Designing a nanobody against human calsequestrin-2

The target is calsequestrin-2, the calcium-storage protein of the cardiac sarcoplasmic reticulum.

Target sequence: LNFPTYDGKDRVVSLSEKNFKQVLKKYDLLCLYYHEPVSSDKVTQKQFQLKEIVLELVAQVLEHKAIGFVMVDAKKEAKLAKKLGFDEEGSLYILKGDRTIEFDGEFAADVLVEFLLDLIEDPVEIISSKLEVQAFERIEDYIKLIGFFKSEDSEYYKAFEEAAEHFQPYIKFFATFDKGVAKKLSLKMNEVDFYEPFMDEPIAIPNKPYTEEELVEFVKEHQRPTLRRLRPEEMFETWEDDLNGIHIVAFAEKSDPDGYEFLEILKQVARDNTDNPDLSILWIDPDDFPLLVAYWEKTFKIDLFRPQIGVVNVTDADSVWMEIPDDDDLPTAEELEDWIEDVLSGKIN

Starting nanobody: QVQLQESGGGLVQAGGSLRLSCTTSGFKFSRYTFSWFRQAPGEEREFVGAISWSGGSTDYADSVKGRFTISRDNAKNTFYLQMNSLKTEDTAVYYCAASKYRYFDYTPSEYDYWGQGTQVTVSS

Co-folded model of the target and the binder:
């Protein structure tokens, strides 16, 4: 995204006991930065100023939307923070209706703008044409669900929509009311299909029709796909979701020919190993994280201009990376599987 | 129809303990902030304590801090008040309250839903 120059107007409101009820009532969607007390320390002041500038820029870009932007000082407004239920200083909270979302992503203007734009959309995207089916089918790197319902008034559609609100904007929910679309996607009335990223076939969620709670529980139980893309808008939450203290991390730049080919090999490995509950490969496209490339290269001692796969220990941050020769030969799926097996068995740590 | 139902009140000796329960129905329990209030005869309702929608933030009146503990069980749609080291001053009718807003308040007028109350009597 190309962003405008910040125009200097103050759009982010400092929340206090005096104004918070009016501000909360004015906006259905509120972006709230619950910040640490601003000390006299120059490093802390600069870090706060950078985050404040990010929020002001986001507010400027989205000024034509009905989105409020506010800050709460953790010390000055400690009583207010308690009233609002905030317990993590330095966190960004998104308030939408009666839902509170703790933002666990990169604090960057482009990430926040896209995140907030996704949140103001309807939680369920309606598909009614062949072109829309094709667009749905091209989405392979997200968890997505699609259901066939009689109409928007169906109690089963309403349960589906409520489940979608729970996961918005991280998981893509789609619905159709069109029998032709449903036939094209092999959907029965009130049936919901769950698509794991990069897999050839969806899972029909068992025991239709569903309550909201049944749908939410199913999705929660299936949120760790065998191959998943690290996304800026949820990167910290994803990193906390390790398996037995490790992450298997694969760097593959999709826009680069070698990265694209490596990703295709990773997809095949994932398809062949989707039955292994101990395997979840975290794919990182360096193009999604331009500010972190240098940090990762230094921390892991790897070259991100080439495809990489490794294991990272979440306890001590040690890592081990597979040797990939310079002779332009990428690992085969079998070589990756053998390496992964060595990692999971403890031969490589 | 939104309903709140207190239980667990009764007579107890000073220094003793009671656990009050507030069972709820008719709304999405996990999205609400809940508070306990109490009212002694001839007094206004006073704030006892609150727990946030997430359960991660609690607050208590100074008079009960350290002795009372509030918790919630979203699976059971139930909100609790554990009262320890009870004093005769704790004698009151205890009410649970729910706000439809995502914040709690110390003022009873800010709450939309109330239980009928349960009597707690602390004898010396």
């Amino acid at each position: 995204l190309n962003f405008p120059t910040y125009d200097g107007k103050d759009r982010v409101v400092s929340l206090s006991e005096k104004n918070f009820k009016q501000v909360l009532k004015k906006y259905d969607l509120l972006c709230l930065y619950y910040h640490e007390p601003v000390s006299s320390d120059k490093v802390t002041q600069k870090q706060f100023q950078l985050k404040e500038i990010v929020l002001e820029l986001v507010a400027q870009v989205l000024e034509h939307k009905a989105i409020g932007f506010v800050m709460v000082d953790a010390k000055k407004e400690a009583k207010l923070a308690k009233k609002l239920g905030f317990d993590e200083e330095g966190s960004l909270y998104i308030l939408k209706g009666d839902r509170t979302i703790e933002f666990d992503g990169e604090f960057a203007a482009d990430v926040l703008v896209e995140f907030l734009l996704d949140l103001i959309e309807d939680p369920v995207e309606i598909i009614s044409s062949k072109l829309e089916v094709q667009a749905f089918e091209r989405i392979e790197d997200y968890i997505k669900l699609i259901g066939f319902f009689k109409s928007e008034d169906s109690e089963y559609y309403k349960a589906f929509e409520e489940a979608a609100e729970h996961f918005q904007p991280y998981i893509k929910f789609f619905a159709t009311f069109d029998k032709g679309v449903a036939k094209k996607l092999s959907l029965k009335m009130n049936e919901v299909d769950f698509y794991e990223p990069f897999m050839d076939e969806p899972i029909a969620i068992p025991n239709k029709p569903y309550t909201e709670e049944e749908l939410v529980e199913f999705v929660k139980e299936h949120q760790r796909p065998t191959l998943r893309r690290l996304r800026p808008e949820e990167m910290f939450e994803t990193w906390e979701d390790d398996l037995n203290g490790i992450h298997i991390v694969a760097f593959a730049e999709k826009s680069d020919p070698d990265g694209y080919e490596f990703l295709e090999i990773l997809k095949q490995v994932a398809r062949d190993n989707t039955d292994n509950p101990d395997l979840s490969i975290l794919w990182i496209d360096p193009d999604d994280f331009p500010l972190l490339v240098a940090y990762w290269e230094k921390t892991f001692k790897i070259d991100l201009f080439r495809p990489q796969i490794g294991v990272v220990n979440v306890t001590d941050a040690d890592s081990v990376w597979m040797e990939i020769p310079d002779d332009d030969d990428l690992p085969t799926a079998e070589e990756l599987e053998d390496w992964i097996e060595d990692v999971l068995s403890g031969k490589i740590n | 129809q939104v309903q709140l139902q207190e239980s667990g009140g009764g007579l107890v000796q000073a220094g003793g303990s009671l656990r009050l329960s507030c069972t709820t129905s008719g709304f999405k329990f996990s999205r609400y902030t809940f508070s306990w209030f109490r009212q002694a005869p001839g007094e206004e309702r006073e704030f006892v304590g609150a727990i946030s929608w997430s359960g991660g933030s609690t607050d208590y009146a100074d008079s009960v801090k350290g002795r009372f503990t509030i918790s919630r069980d979203n699976a059971k749609n139930t909100f609790y008040l554990q009262m320890n080291s009870l004093k005769t001053e704790d004698t009151a009718v205890y009410y649970c309250a729910a706000s439809k807003y995502r914040y709690f308040d110390y003022t009873p007028s800010e709450y939309d839903y109330w239980g009928q109350g349960t009597q707690v009597t602390v004898s010396s």

The site on the target includes lysine-rich helical stretches (F20 to L24 and K79 to L84), a loop bearing G85 and D87, the strands and turn from Y93 to T100, and the acidic residues E162, E165 and E212. Numbering is sequential along each chain, without an antibody scheme, and residues below belong to the nanobody unless marked as the target's. All structures and changes in binding come from computation, not measurement. Each mutant is built on and compared with the baseline, the best design so far.

Problem 1. The starting nanobody cannot be placed reliably on the target. How does it fare with F29L/T33A/G55K, in CDR1 and CDR2?

Solution. The mutant ranks lower. It shrinks two CDR1 side chains and adds a positive charge to CDR2, but it too lacks a trustworthy pose, so contacts cannot explain the loss.

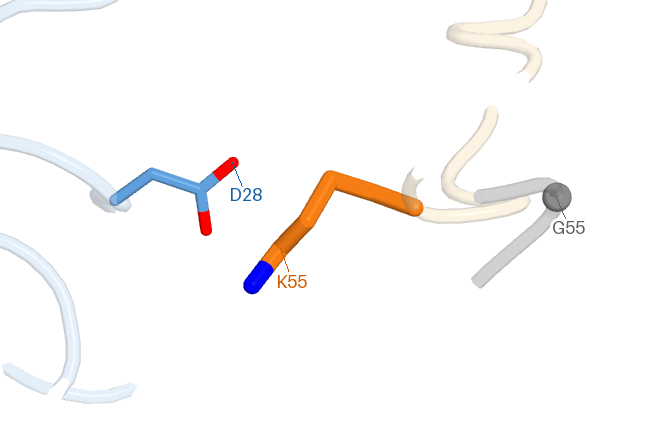
G55K near target D28, with the old binder laid onto the new pose; close-ups show old side chains in gray, new ones in orange and target residues in blue. In every panel, a dashed line is a polar contact in that particular model; the text counts only contacts that most of the models share.

Problem 2. What does F104W, which enlarges a CDR3 aromatic ring, do?

Solution. Predicted binding is probably reduced. Neither version docks convincingly, leaving no structural explanation, and the start remains the baseline.

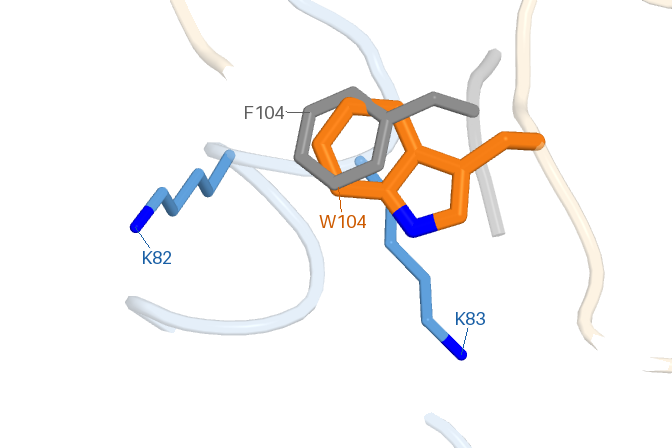
F104W beside target K82 and K83.

Problem 3. What happens when T33A is paired with the framework swap A61E?

Solution. T33A/A61E comes out far ahead in the prediction and becomes the baseline. The nanobody now has a credible pose, yet neither new residue keeps in contact with the target. The effect may be indirect, perhaps through loop shape. Neither swap is isolated here, and T33A also appeared in the first, losing mutant.

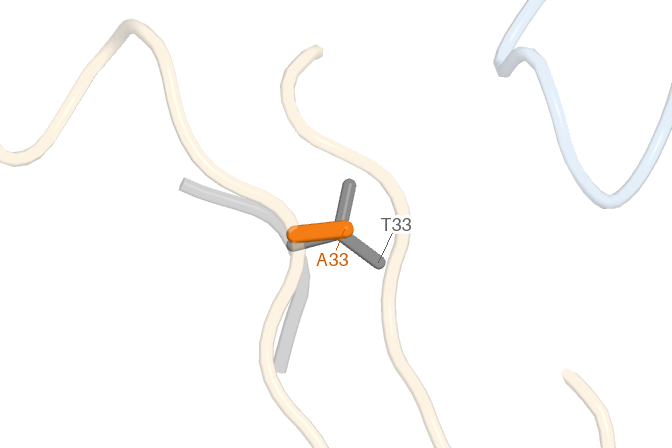
T33A, with no target residue near enough to draw.

Problem 4. How does F29L/S30Y/E61A, which alters CDR1 and restores the framework alanine, compare?

Solution. It ranks far worse. None of these positions engages the target before or after, although S57 in CDR2 loses its packing against target K82. A bulky tyrosine might disturb the neighbouring loops, but the three swaps cannot be separated.

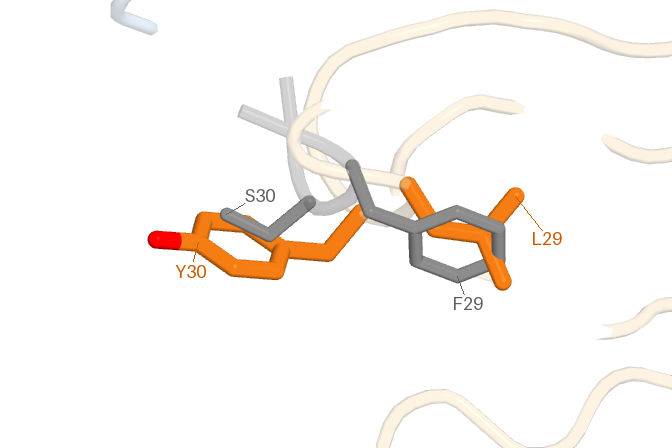
S30Y and F29L, with no target residue in drawing range.

Problem 5. What if E61A instead accompanies two CDR2 swaps, as S54N/G55S/E61A?

Solution. This mutant falls slightly behind in the prediction. N54 hydrogen-bonds to the backbone of target G85 just as S54 did, while positions 55 and 61 remain without a lasting partner. Either polar side chain can supply that bond, so the small loss is unexplained.

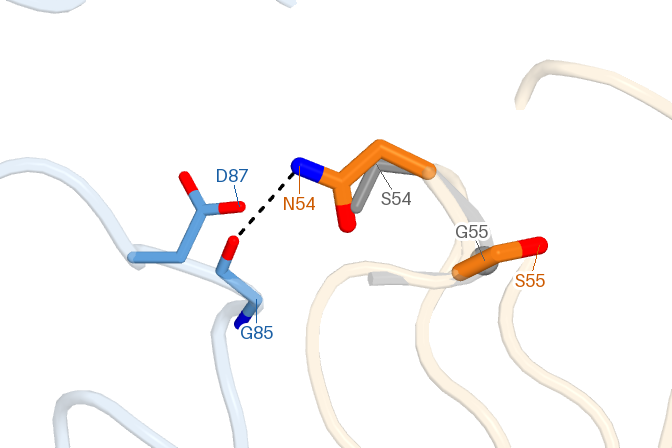
S54N and G55S near target G85 and D87.

Problem 6. Does G56S alone, in CDR2, change the ranking?

Solution. Predicted binding is essentially unchanged, and the baseline stays. Glycine only grazed target D87; serine rests against it and hydrogen-bonds to the backbone of target G85. K28 gains packing, and R31 and Y32 gain hydrogen bonds, all with target D98. However, the salt bridges from K28 to target E212 and from R31 to target D98 disappear, as does S57's contact with target K82. The gains and losses plausibly cancel.

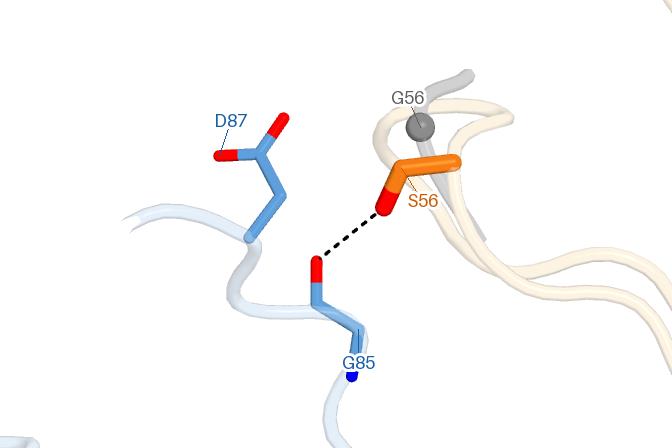
G56S with target G85 and D87.

Problem 7. What follows from F27Y, which adds a hydroxyl to a CDR1 ring?

Solution. The swap is predicted to stabilize the complex and joins the baseline. Phenylalanine had no persistent contact, whereas tyrosine lies against target H166, E212 and V216 and hydrogen-bonds to that glutamate. Y32 also gains a hydrogen bond to target D98, and W53 meets target G85. The hydroxyl likely helps by offering the carboxylate a donor that phenylalanine lacks.

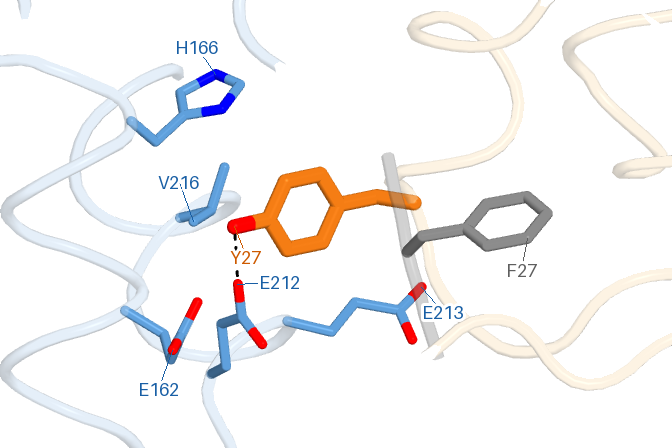
F27Y among target E162, H166, E212, E213 and V216, with the old binder laid onto the new pose.

Problem 8. Where does Y27T/Y32R/S52Y/Y103Q, spanning all three CDRs, rank?

Solution. It ranks far lower and has no reliable pose. Y27 had engaged the patch around target E212, Y32 had bonded to target D98, and Y103 had nestled among target F20, K21, L24, K83 and L84. S52 only skimmed target K82 and G85. Losing the tyrosines' broad packing surfaces, or crowding position 52, could be responsible.

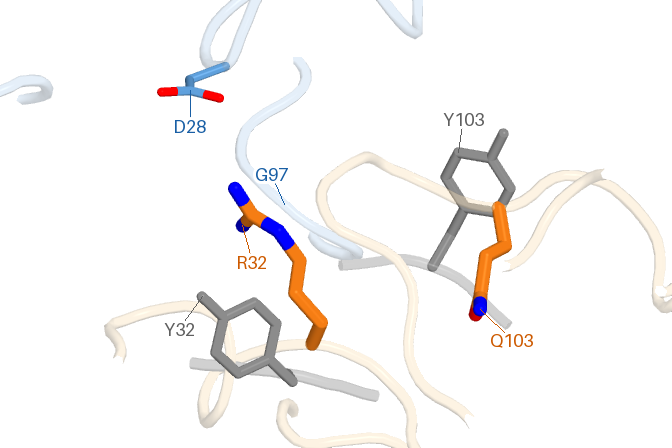
Y103Q and Y32R with target D28 and G97, the old binder overlaid on the new pose.

Problem 9. How does K28I/S57L/K100R/F104Q/Y106E fare?

Solution. Predicted binding is greatly reduced, and the pose again becomes uncertain. K28 had formed salt bridges with target E162 and E212, S57 had leaned on target K82, and K100 had merely brushed target D98. F104 had covered target K82 and K83, bonding backbone to backbone with the latter, which Y106 also touched. Aromatic rings suit the hydrocarbon stems of lysines, so their removal is one plausible cause among several.

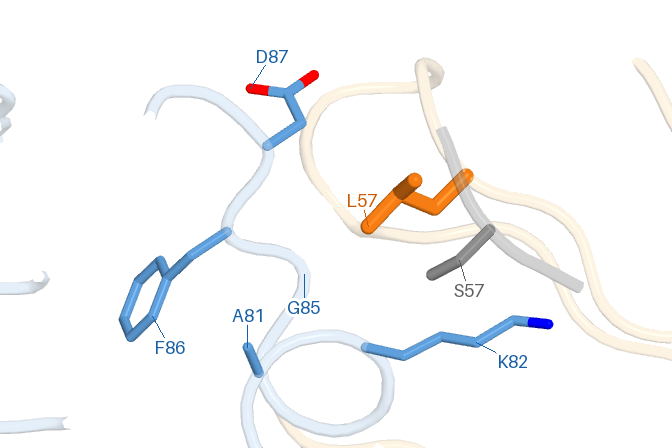
S57L beside target A81, K82, G85, F86 and D87.

Problem 10. What is the effect of Y27F/K28R/E61A, two reversions and a swap that preserves charge?

Solution. The combination is predicted to destabilize the complex. F27 gives up the tyrosine's contacts, and R28 pairs with target D98 and E165 instead of target E162 and E212. S54 also loses its bond to the backbone of target G85. The new salt bridges apparently do not compensate.

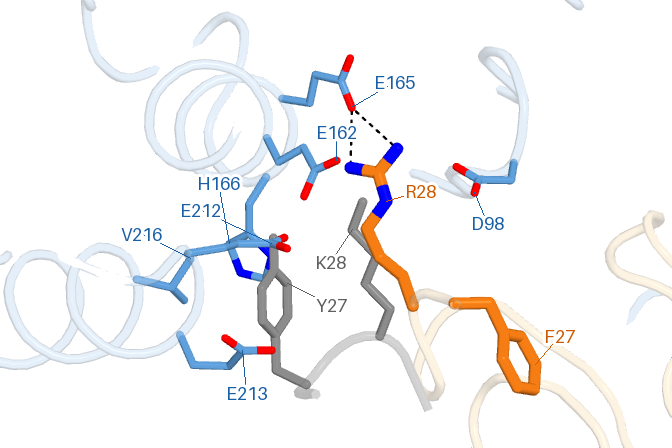
K28R and Y27F with target D98, E162, E165, H166, E212, E213 and V216.

Problem 11. And the same reversions within Y27F/F29L/S30D/E61A/A98T?

Solution. This mutant ranks higher and becomes the baseline. The contacts do not explain why: none of the new residues holds onto the target, and Y27's interactions vanish. So do the contacts of W53 with target G85 and of S57 and T58 with target K82. An effect on loop conformation is possible. Evidently neither Y27 nor E61 is indispensable in this setting.

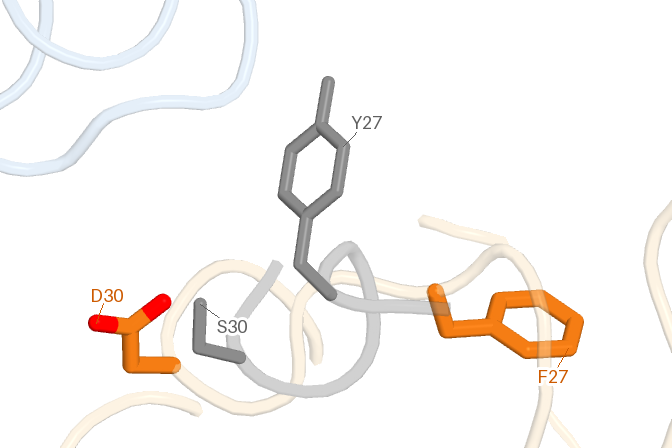
Y27F and S30D, with the old binder laid onto the new pose and no target residue close enough to show.

Problem 12. What does T98K/S99N/K100R do at the start of CDR3?

Solution. It ranks about level and is not kept. These positions make no sustained target contact in either version, which may explain their tolerance.

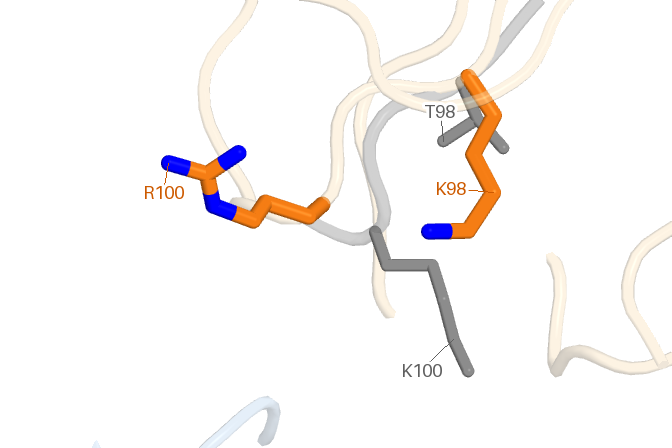
K100R and T98K, with no target residue within drawing distance.

Problem 13. How does K28R/T98K/K100T compare?

Solution. Predicted binding hardly moves, so the baseline stands. R28 retains the salt bridge to target E212 but not to target E162, while positions 98 and 100 stay unengaged. W53, Y101 and D105 gain packing against target G85, K25 and K83 respectively, but D59 loses its salt bridge to target K82. The trade appears roughly even.

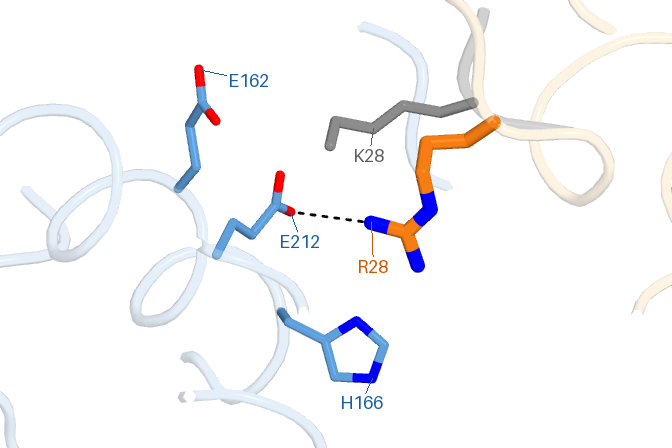
K28R near target E162, H166 and E212.

Problem 14. What comes of enlarging three side chains with G56S/S57T/Y101W?

Solution. The ranking is about the same, and the swaps are not retained. S56 hydrogen-bonds to target D87, which glycine scarcely reached. T57 keeps serine's contact with target G85 and adds packing against target K82 and a bond to its backbone. W101 reaches target K25, where tyrosine had no stable contact. K28 loses its salt bridge to target E162, perhaps offsetting these additions.

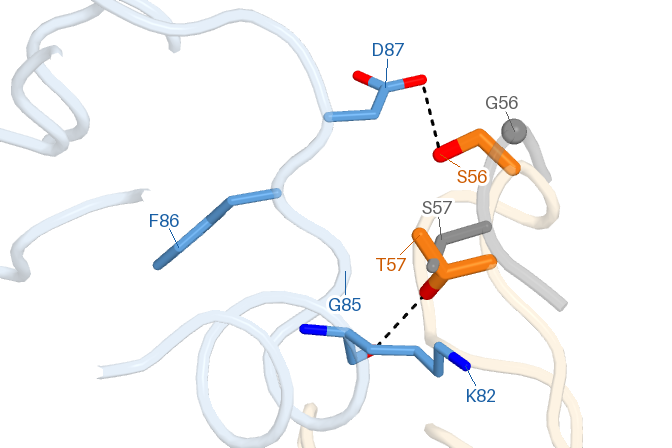
S57T and G56S beside target K82, G85, F86 and D87.

The best design overall is the mutant from Problem 11, which differs from the start by F29L/S30D/T33A/A98T. It ranks far above the start, and its interface is predicted with moderate confidence.

Final sequence: QVQLQESGGGLVQAGGSLRLSCTTSGFKLDRYAFSWFRQAPGEEREFVGAISWSGGSTDYADSVKGRFTISRDNAKNTFYLQMNSLKTEDTAVYYCATSKYRYFDYTPSEYDYWGQGTQVTVSS

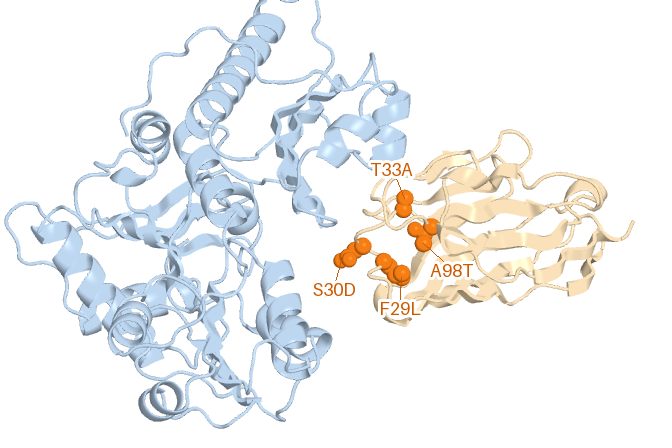
The final complex, with the target pale blue, the binder pale orange and side chains that differ from the start as orange spheres.

The predictions favor aromatic side chains at the heart of the interface: Y103, F104 and Y106 against the target's lysine-rich helices, and W53 against target Y93 and T100, with a hydrogen bond to the backbone of target L84. R102 adds a long hydrogen-bond donor that reaches target G97, R99 and T100, while Y32 bonds to target D98. Complementary charges surround them. Basic K28 meets target E162 and E212, and R31 meets target D98; acidic D59 meets target K82, and D105 and E110 meet target K21. Most of these roles rest on modelled contacts rather than isolated swaps.

Outside those contacts, the predictions favor A33 together with L29, D30 and T98, although positions 98 to 100 tolerate change. Tyrosine at 27 helps in one background but is optional. They disfavor combinations that replace several interface aromatics with polar or charged residues, and they show no clear reward for extra contacts gained at the cost of existing salt bridges.